Binder design notes: a minibinder against a thioredoxin-dependent peroxiredoxin

The binder covers a patch of the target that mixes exposed aromatic rings with polar and charged side chains, built from loops and two helical stretches. The target is a thioredoxin-dependent peroxiredoxin from unclassified Methanomassiliicoccales, and the sequence shown may be one domain of it. Every structure and every outcome here is computed, from how a structure prediction model judges the interface; nothing is measured.

Target sequence: MITGKAPPLGTKVVDFTLPDESNRPVGLSELRADGPVLIFFYPSDFGMLCSIQMGEVRDKYQQFVDAGVRVVGISTNTYYSHAAWRSNMRLPFTLLSDVDGKVAEAFGVLCPKDSWFKGRACRSAFIISKEGVLLYAWVPEDTHQTPDIDGLIKECRKITGR
Starting binder, 81 residues: GIEFSPEEVDKYLERMFKEGGKEKVKKAMSMMMKIIIKDDEEVEELAEEVVKILQEFFPDLDDDEARELFKALVRYLREDQ

On the target, the patch includes loop residues S44, F46, N77, W116, F117 and R120, and helix residues M48, Y80, A84 and N88. The binder meets it with helix 1, helix 2, helix 4 and the C-terminal tail. Each round makes replacements in the parent sequence, the best design so far.

Round 1. The replacements are F17L and E79V. In the parent sequence, F17 on helix 1 packs against target F46, Y80, S81 and A84. E79, in the tail, forms a salt bridge with target R123, and its side chain hydrogen-bonds to the backbone of M48, L49 and C50. The modelled interaction gets much weaker, and the parent sequence stays. L17 loses Y80, while V79 keeps only F117. A likely reason is that valine has no charge to offer R123, though the two replacements are not separated.

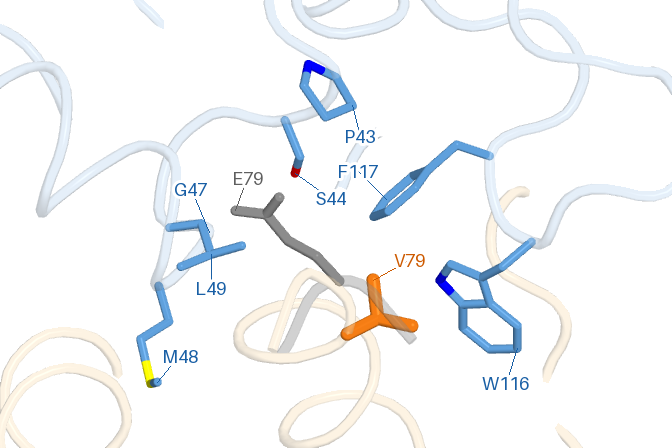
Close-up of E79V, with the old side chain gray, the new one orange and target residues including M48, L49, W116 and F117 blue. Throughout, dashed lines are the polar contacts of just the one model drawn; the description keeps to bonds found in a majority of the models.

Round 2. The replacements are D10E and E14D, both on helix 1. D10 hydrogen-bonds to target N77 and forms a salt bridge with R120; E14 packs on T78 and Y80. The pair ranks better and becomes the new parent sequence. E10 keeps the R120 salt bridge but loses N77, and D14 hydrogen-bonds to T78 while giving up Y80. Both positions keep their negative charge, which probably suits R120 nearby, but the contacts do not show which replacement helps.

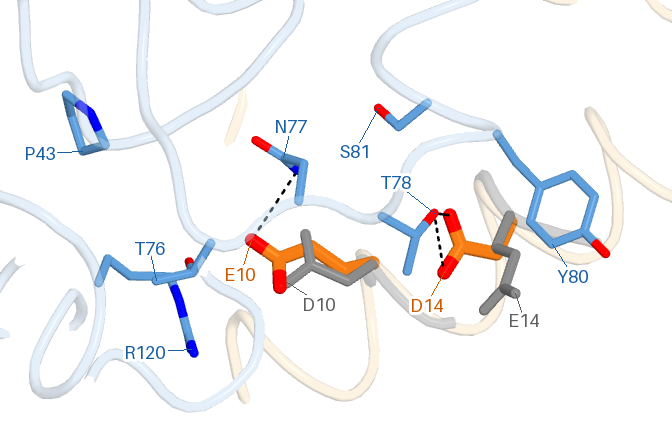
Close-up of D10E and E14D, with target residues including N77, T78, Y80 and R120.

Round 3. The replacements are P6G, K38L and Q81N. P6 on helix 1 packs on target W116 and R120, K38 has no steady contact, and Q81 at the C-terminus hydrogen-bonds to S115 and T143. Predicted affinity falls steeply, so the round 2 design remains the parent. G6 offers only a backbone hydrogen bond to R120, and N81 makes little more than glancing contact with W116 and F117. Glycine has no side chain to set against W116, which may be part of the loss; E79 also loses its hydrogen bonds to the backbone of M48 and L49.

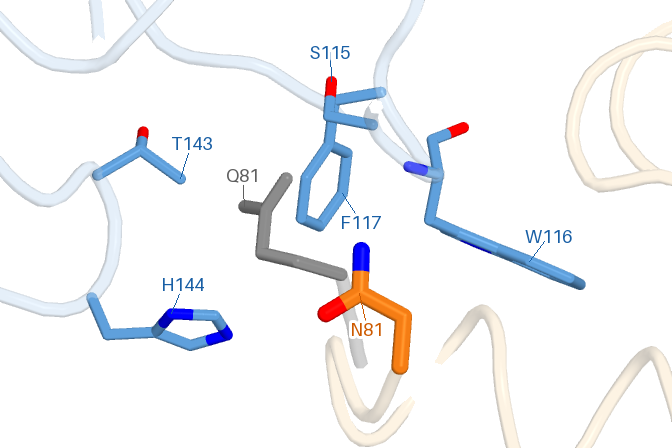
Close-up of Q81N, with target residues S115, W116, F117, T143 and H144.

Round 4. The replacements are K18R, K26H and L46K. K18 on helix 1 packs on target Y80, while K26 on helix 2 and L46 on helix 3 touch nothing steadily. Together they are predicted to strengthen binding by a large margin, and this design becomes the parent sequence. R18 still packs on Y80, H26 now packs on and hydrogen-bonds to N88, and K46 still makes no steady contact. Histidine's polar ring plausibly suits N88, but the gain belongs to the trio, and the contacts say nothing about what K46 contributes.

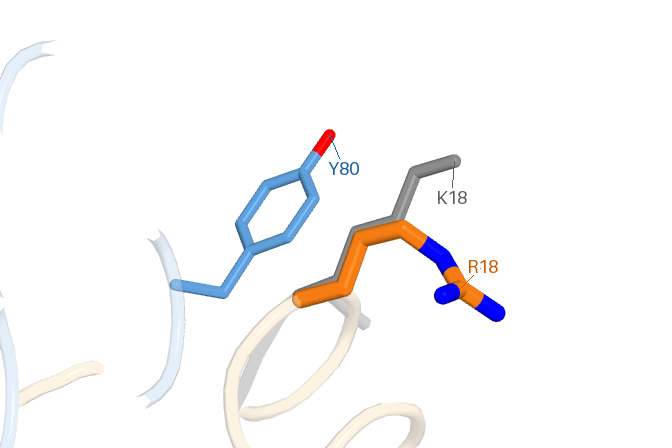
Close-up of K18R, with target residue Y80.

Round 5. The replacements are E10F and L77Q. E10 holds the salt bridge with target R120; L77 on helix 4 packs on F46 and shares a backbone-to-backbone hydrogen bond with M48. The combination is expected to hurt binding badly, and the parent sequence is kept. F10 packs on R120 without a salt bridge. Q77 keeps both of the old contacts and adds a side-chain hydrogen bond to the backbone of F46. A polar amide is probably a poor match for F46's greasy ring, even with that extra bond.

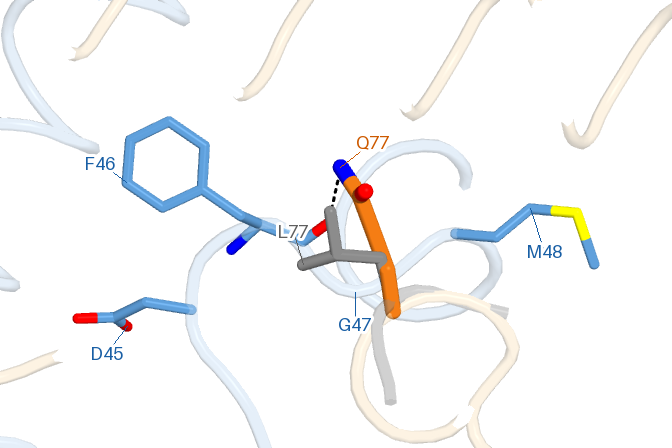
Close-up of L77Q, with target residues D45, F46, G47 and M48.

Round 6. The replacements are F17Y, L77F and E79M. F17 packs on target F46, Y80, S81 and A84, L77 on F46, and E79 holds R123 and the backbone of M48, L49 and C50. This version ranks far worse, and the parent sequence stands. Y17 and F77 keep the contacts of the residues they replace. M79 does not: it packs on W116 and F117 and keeps a backbone hydrogen bond to H144, but the salt bridge is gone. Methionine's lack of charge is the likeliest visible cause, though three changes came at once.

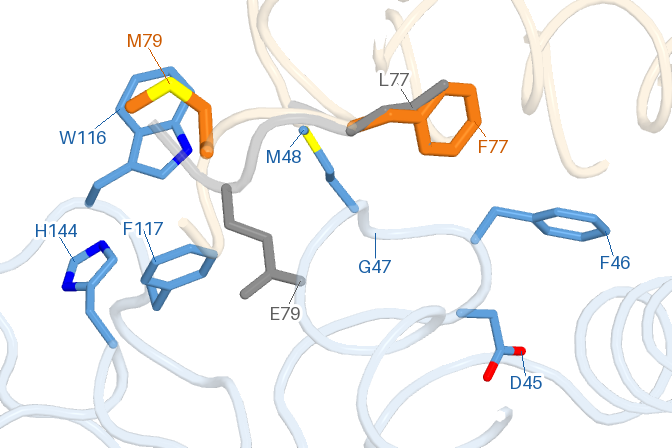
Close-up of E79M and L77F, with target residues including F46, M48, W116, F117 and H144.

Round 7. The replacements are R18K and Y76F. R18 packs on target Y80, and Y76 on helix 4 packs on S44 and W116. The modelled interaction becomes much weaker, leaving the parent sequence unchanged. K18 still packs on Y80, but F76 shifts to R120, and E79 loses its hydrogen bonds to the backbone of M48 and L49. Phenylalanine lacks tyrosine's hydroxyl, which may matter at this partly polar spot.

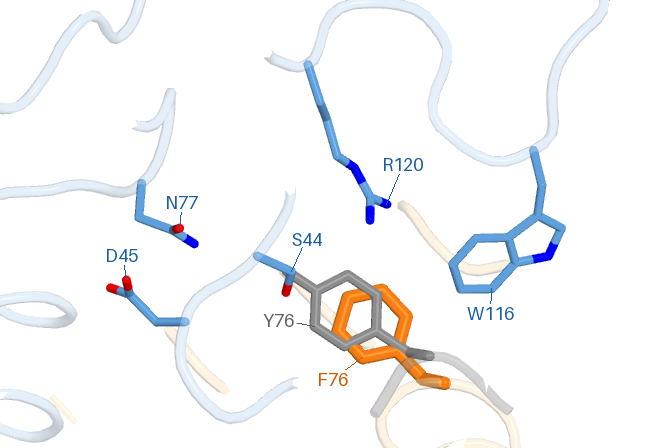
Close-up of Y76F, with target residues S44, D45, N77, W116 and R120.

Round 8. The replacements are Y76F, L77R and R78Q, all on helix 4. Y76 packs on target S44 and W116, L77 packs on F46, and R78 only grazes M48. Predicted affinity drops by a wide margin, and the parent sequence is retained. F76 keeps W116 but not S44, and Q78 grazes M48 as before. R77 gains hydrogen bonds to S44 and to the backbone of D45, and still packs on F46. New polar bonds evidently do not rescue the trio; placing a charge beside F46 is a plausible cost.

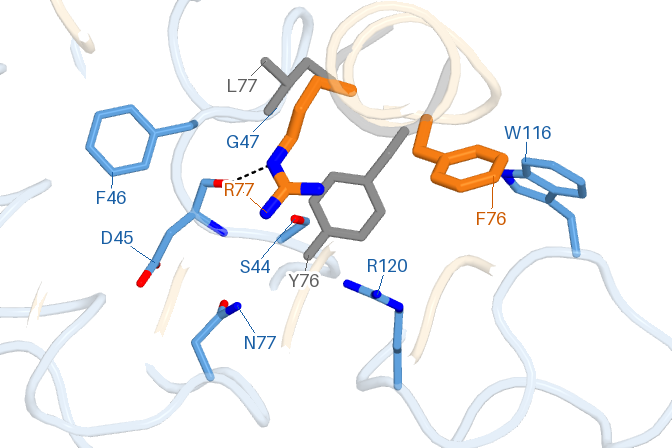
Close-up of L77R and Y76F, with target residues including S44, D45, F46, W116 and R120.

Round 9. The replacements are F17W, R75F and E79L. F17 sits among target F46, Y80, S81 and A84, R75 on helix 4 packs on W116, and E79 holds R123 and the nearby backbone. The trio ranks far worse, and the parent sequence carries on. The model does not settle on a trustworthy placement for this binder, so no new contacts can be read. Leucine at 79 cannot form a salt bridge with R123, which may contribute, but the shares of the three stay unknown.

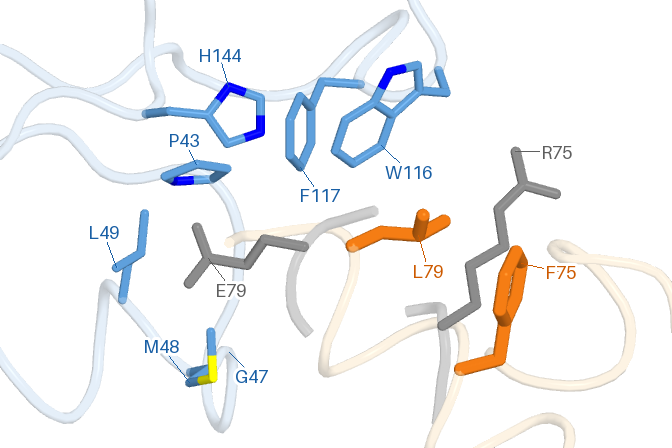
Close-up of E79L and R75F, with target residues including M48, L49, W116, F117 and H144.

Round 10. The replacements are Y76H and L77N. Y76 packs on target S44 and W116; L77 packs on F46 and pairs with M48 through the backbone. Together they are predicted to weaken binding severely, so the parent sequence remains. Again the predicted placement is too uncertain to supply contacts. Asparagine is smaller and more polar than leucine, probably a poor partner for F46.

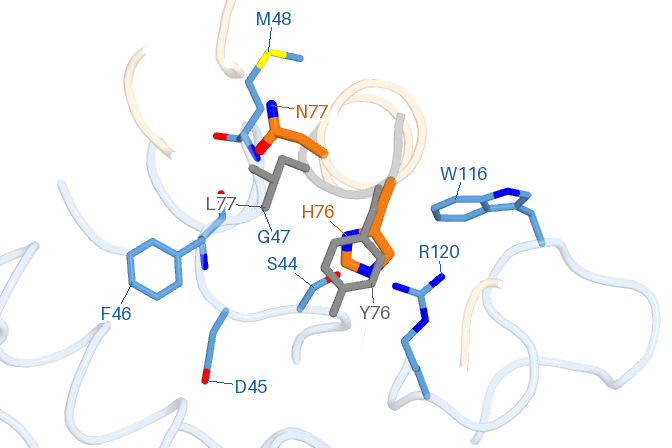
Close-up of Y76H and L77N, the variant laid onto the earlier design's pose, with target residues including S44, F46, M48, W116 and R120.

Round 11. The replacements are E10Q and L77M. E10 forms the salt bridge with target R120, and L77 packs on F46. The predicted ranking is essentially unchanged, and the parent sequence is kept. Q10 makes only slight contact with R120, while M77 keeps L77's packing and its backbone hydrogen bond with M48. Methionine is nonpolar like leucine, which probably explains why position 77 tolerates it. Losing the charge at position 10 shows no net cost in this pair.

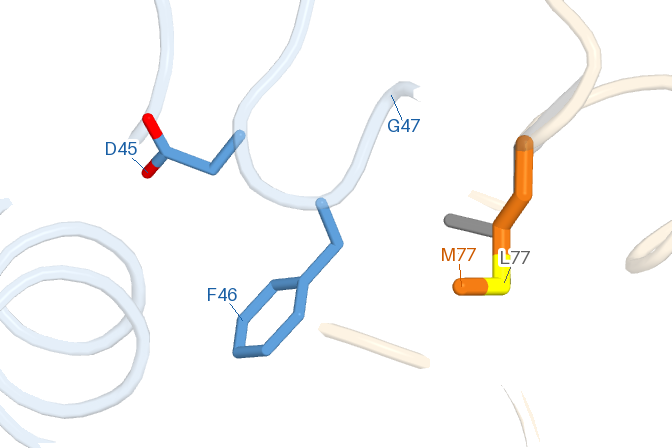
Close-up of L77M, with target residues D45, F46 and G47.

Round 12. The replacements are H26L and E79V. H26 packs on and hydrogen-bonds to target N88; E79 holds R123 and the backbone of M48, L49 and C50. The pair is expected to hurt binding greatly, and the parent sequence stays in place. L26 packs on S87 and N88 without a hydrogen bond, and V79 packs on W116 and F117. Both lose polar bonds that a nonpolar side chain cannot replace, a likely reason for the fall.

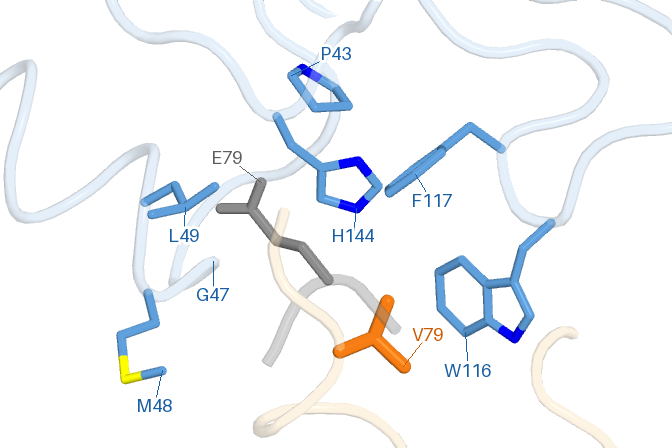
Close-up of E79V, with target residues including M48, L49, W116, F117 and H144.

Round 13. The replacements are R18K and D80E. R18 packs on target Y80, and D80 in the tail packs on W116. This design ranks worse, though not drastically, and the parent sequence holds. K18 still packs on Y80. E80 swaps its packing for a backbone hydrogen bond to W116, and Q81 moves from H144 to W116. Glutamate is longer than aspartate, which may disturb the tail, but the contacts explain the drop only thinly.

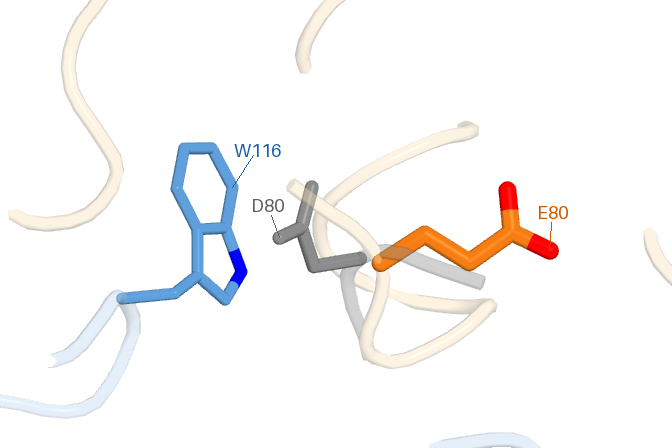
Close-up of D80E, with target residue W116.

Round 14. The replacements are H26S and M29V, both on helix 2. H26 packs on and hydrogen-bonds to target N88, and M29 packs on F46. The modelled interaction is much weaker, and the parent sequence is not replaced. S26 makes no steady contact, while V29 packs on F46 and N88. Serine is probably too small to do histidine's work at N88; M33 and I37 nearby also lose their contacts with M89 and M48.

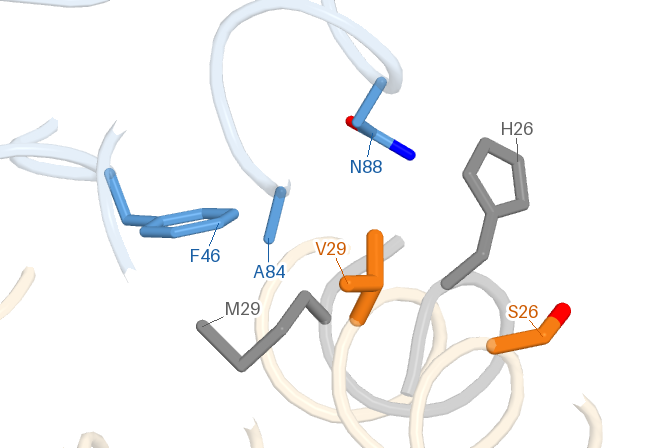
Close-up of M29V and H26S, with target residues F46, A84 and N88.

Round 15. The replacements are E7W and R75M. E7 on helix 1 just grazes target K118, and R75 on helix 4 packs on W116. Predicted affinity falls clearly, and the parent sequence stays. W7 reaches K118 no better than E7 did, and M75 scarcely meets W116. Methionine lacks arginine's positive charge, which can interact favorably with an aromatic ring, so that loss is a reasonable suspect.

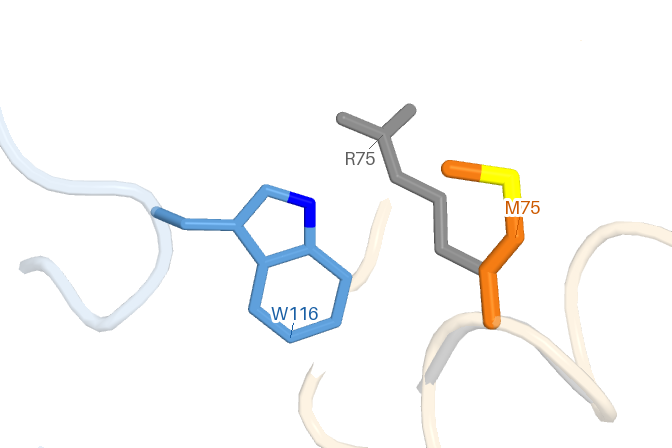
Close-up of R75M, with target residue W116.

The best design overall is the one from round 4, carrying D10E, E14D, K18R, K26H and L46K. It ranks far better than the starting binder, and its interface is predicted with confidence.

Final binder: GIEFSPEEVEKYLDRMFREGGKEKVHKAMSMMMKIIIKDDEEVEEKAEEVVKILQEFFPDLDDDEARELFKALVRYLREDQ

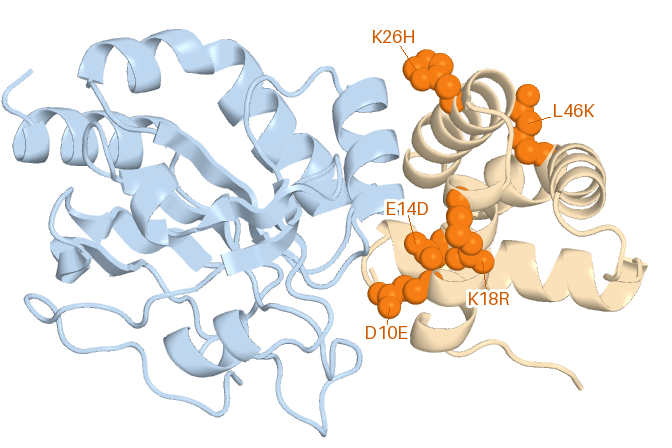
The whole final complex, target pale blue and binder pale orange, with the side chains that differ from the start as orange spheres.

What does this target want from a binder? The predictions favor a glutamate at position 79, reaching target R123 and the backbone of M48, L49 and C50. Valine, methionine and leucine there all come with large predicted losses, though always alongside other changes. Position 77, against F46, favors a medium-sized nonpolar side chain: leucine or methionine serves, while glutamine, arginine and asparagine appear only in much weaker designs. Phenylalanine does too, but in a trio that also loses E79. Tyrosine looks best kept at position 76, near S44 and W116, since phenylalanine and histidine both accompany large drops.

Other preferences are less certain. F17 fills the space among F46, Y80, S81 and A84, but leucine, tyrosine and tryptophan were each tried only together with a change at E79. Histidine at 26 suits N88 better than leucine or serine appears to, again in combinations. Arginine at 75 seems a sensible partner for W116. At position 10, an acid can pair with R120, yet glutamine beside L77M costs nothing visible, so that salt bridge may not be essential. The predictions advise against stripping charge from position 79 or setting polar groups against F46, and they caution that an added hydrogen bond does not guarantee stronger predicted binding.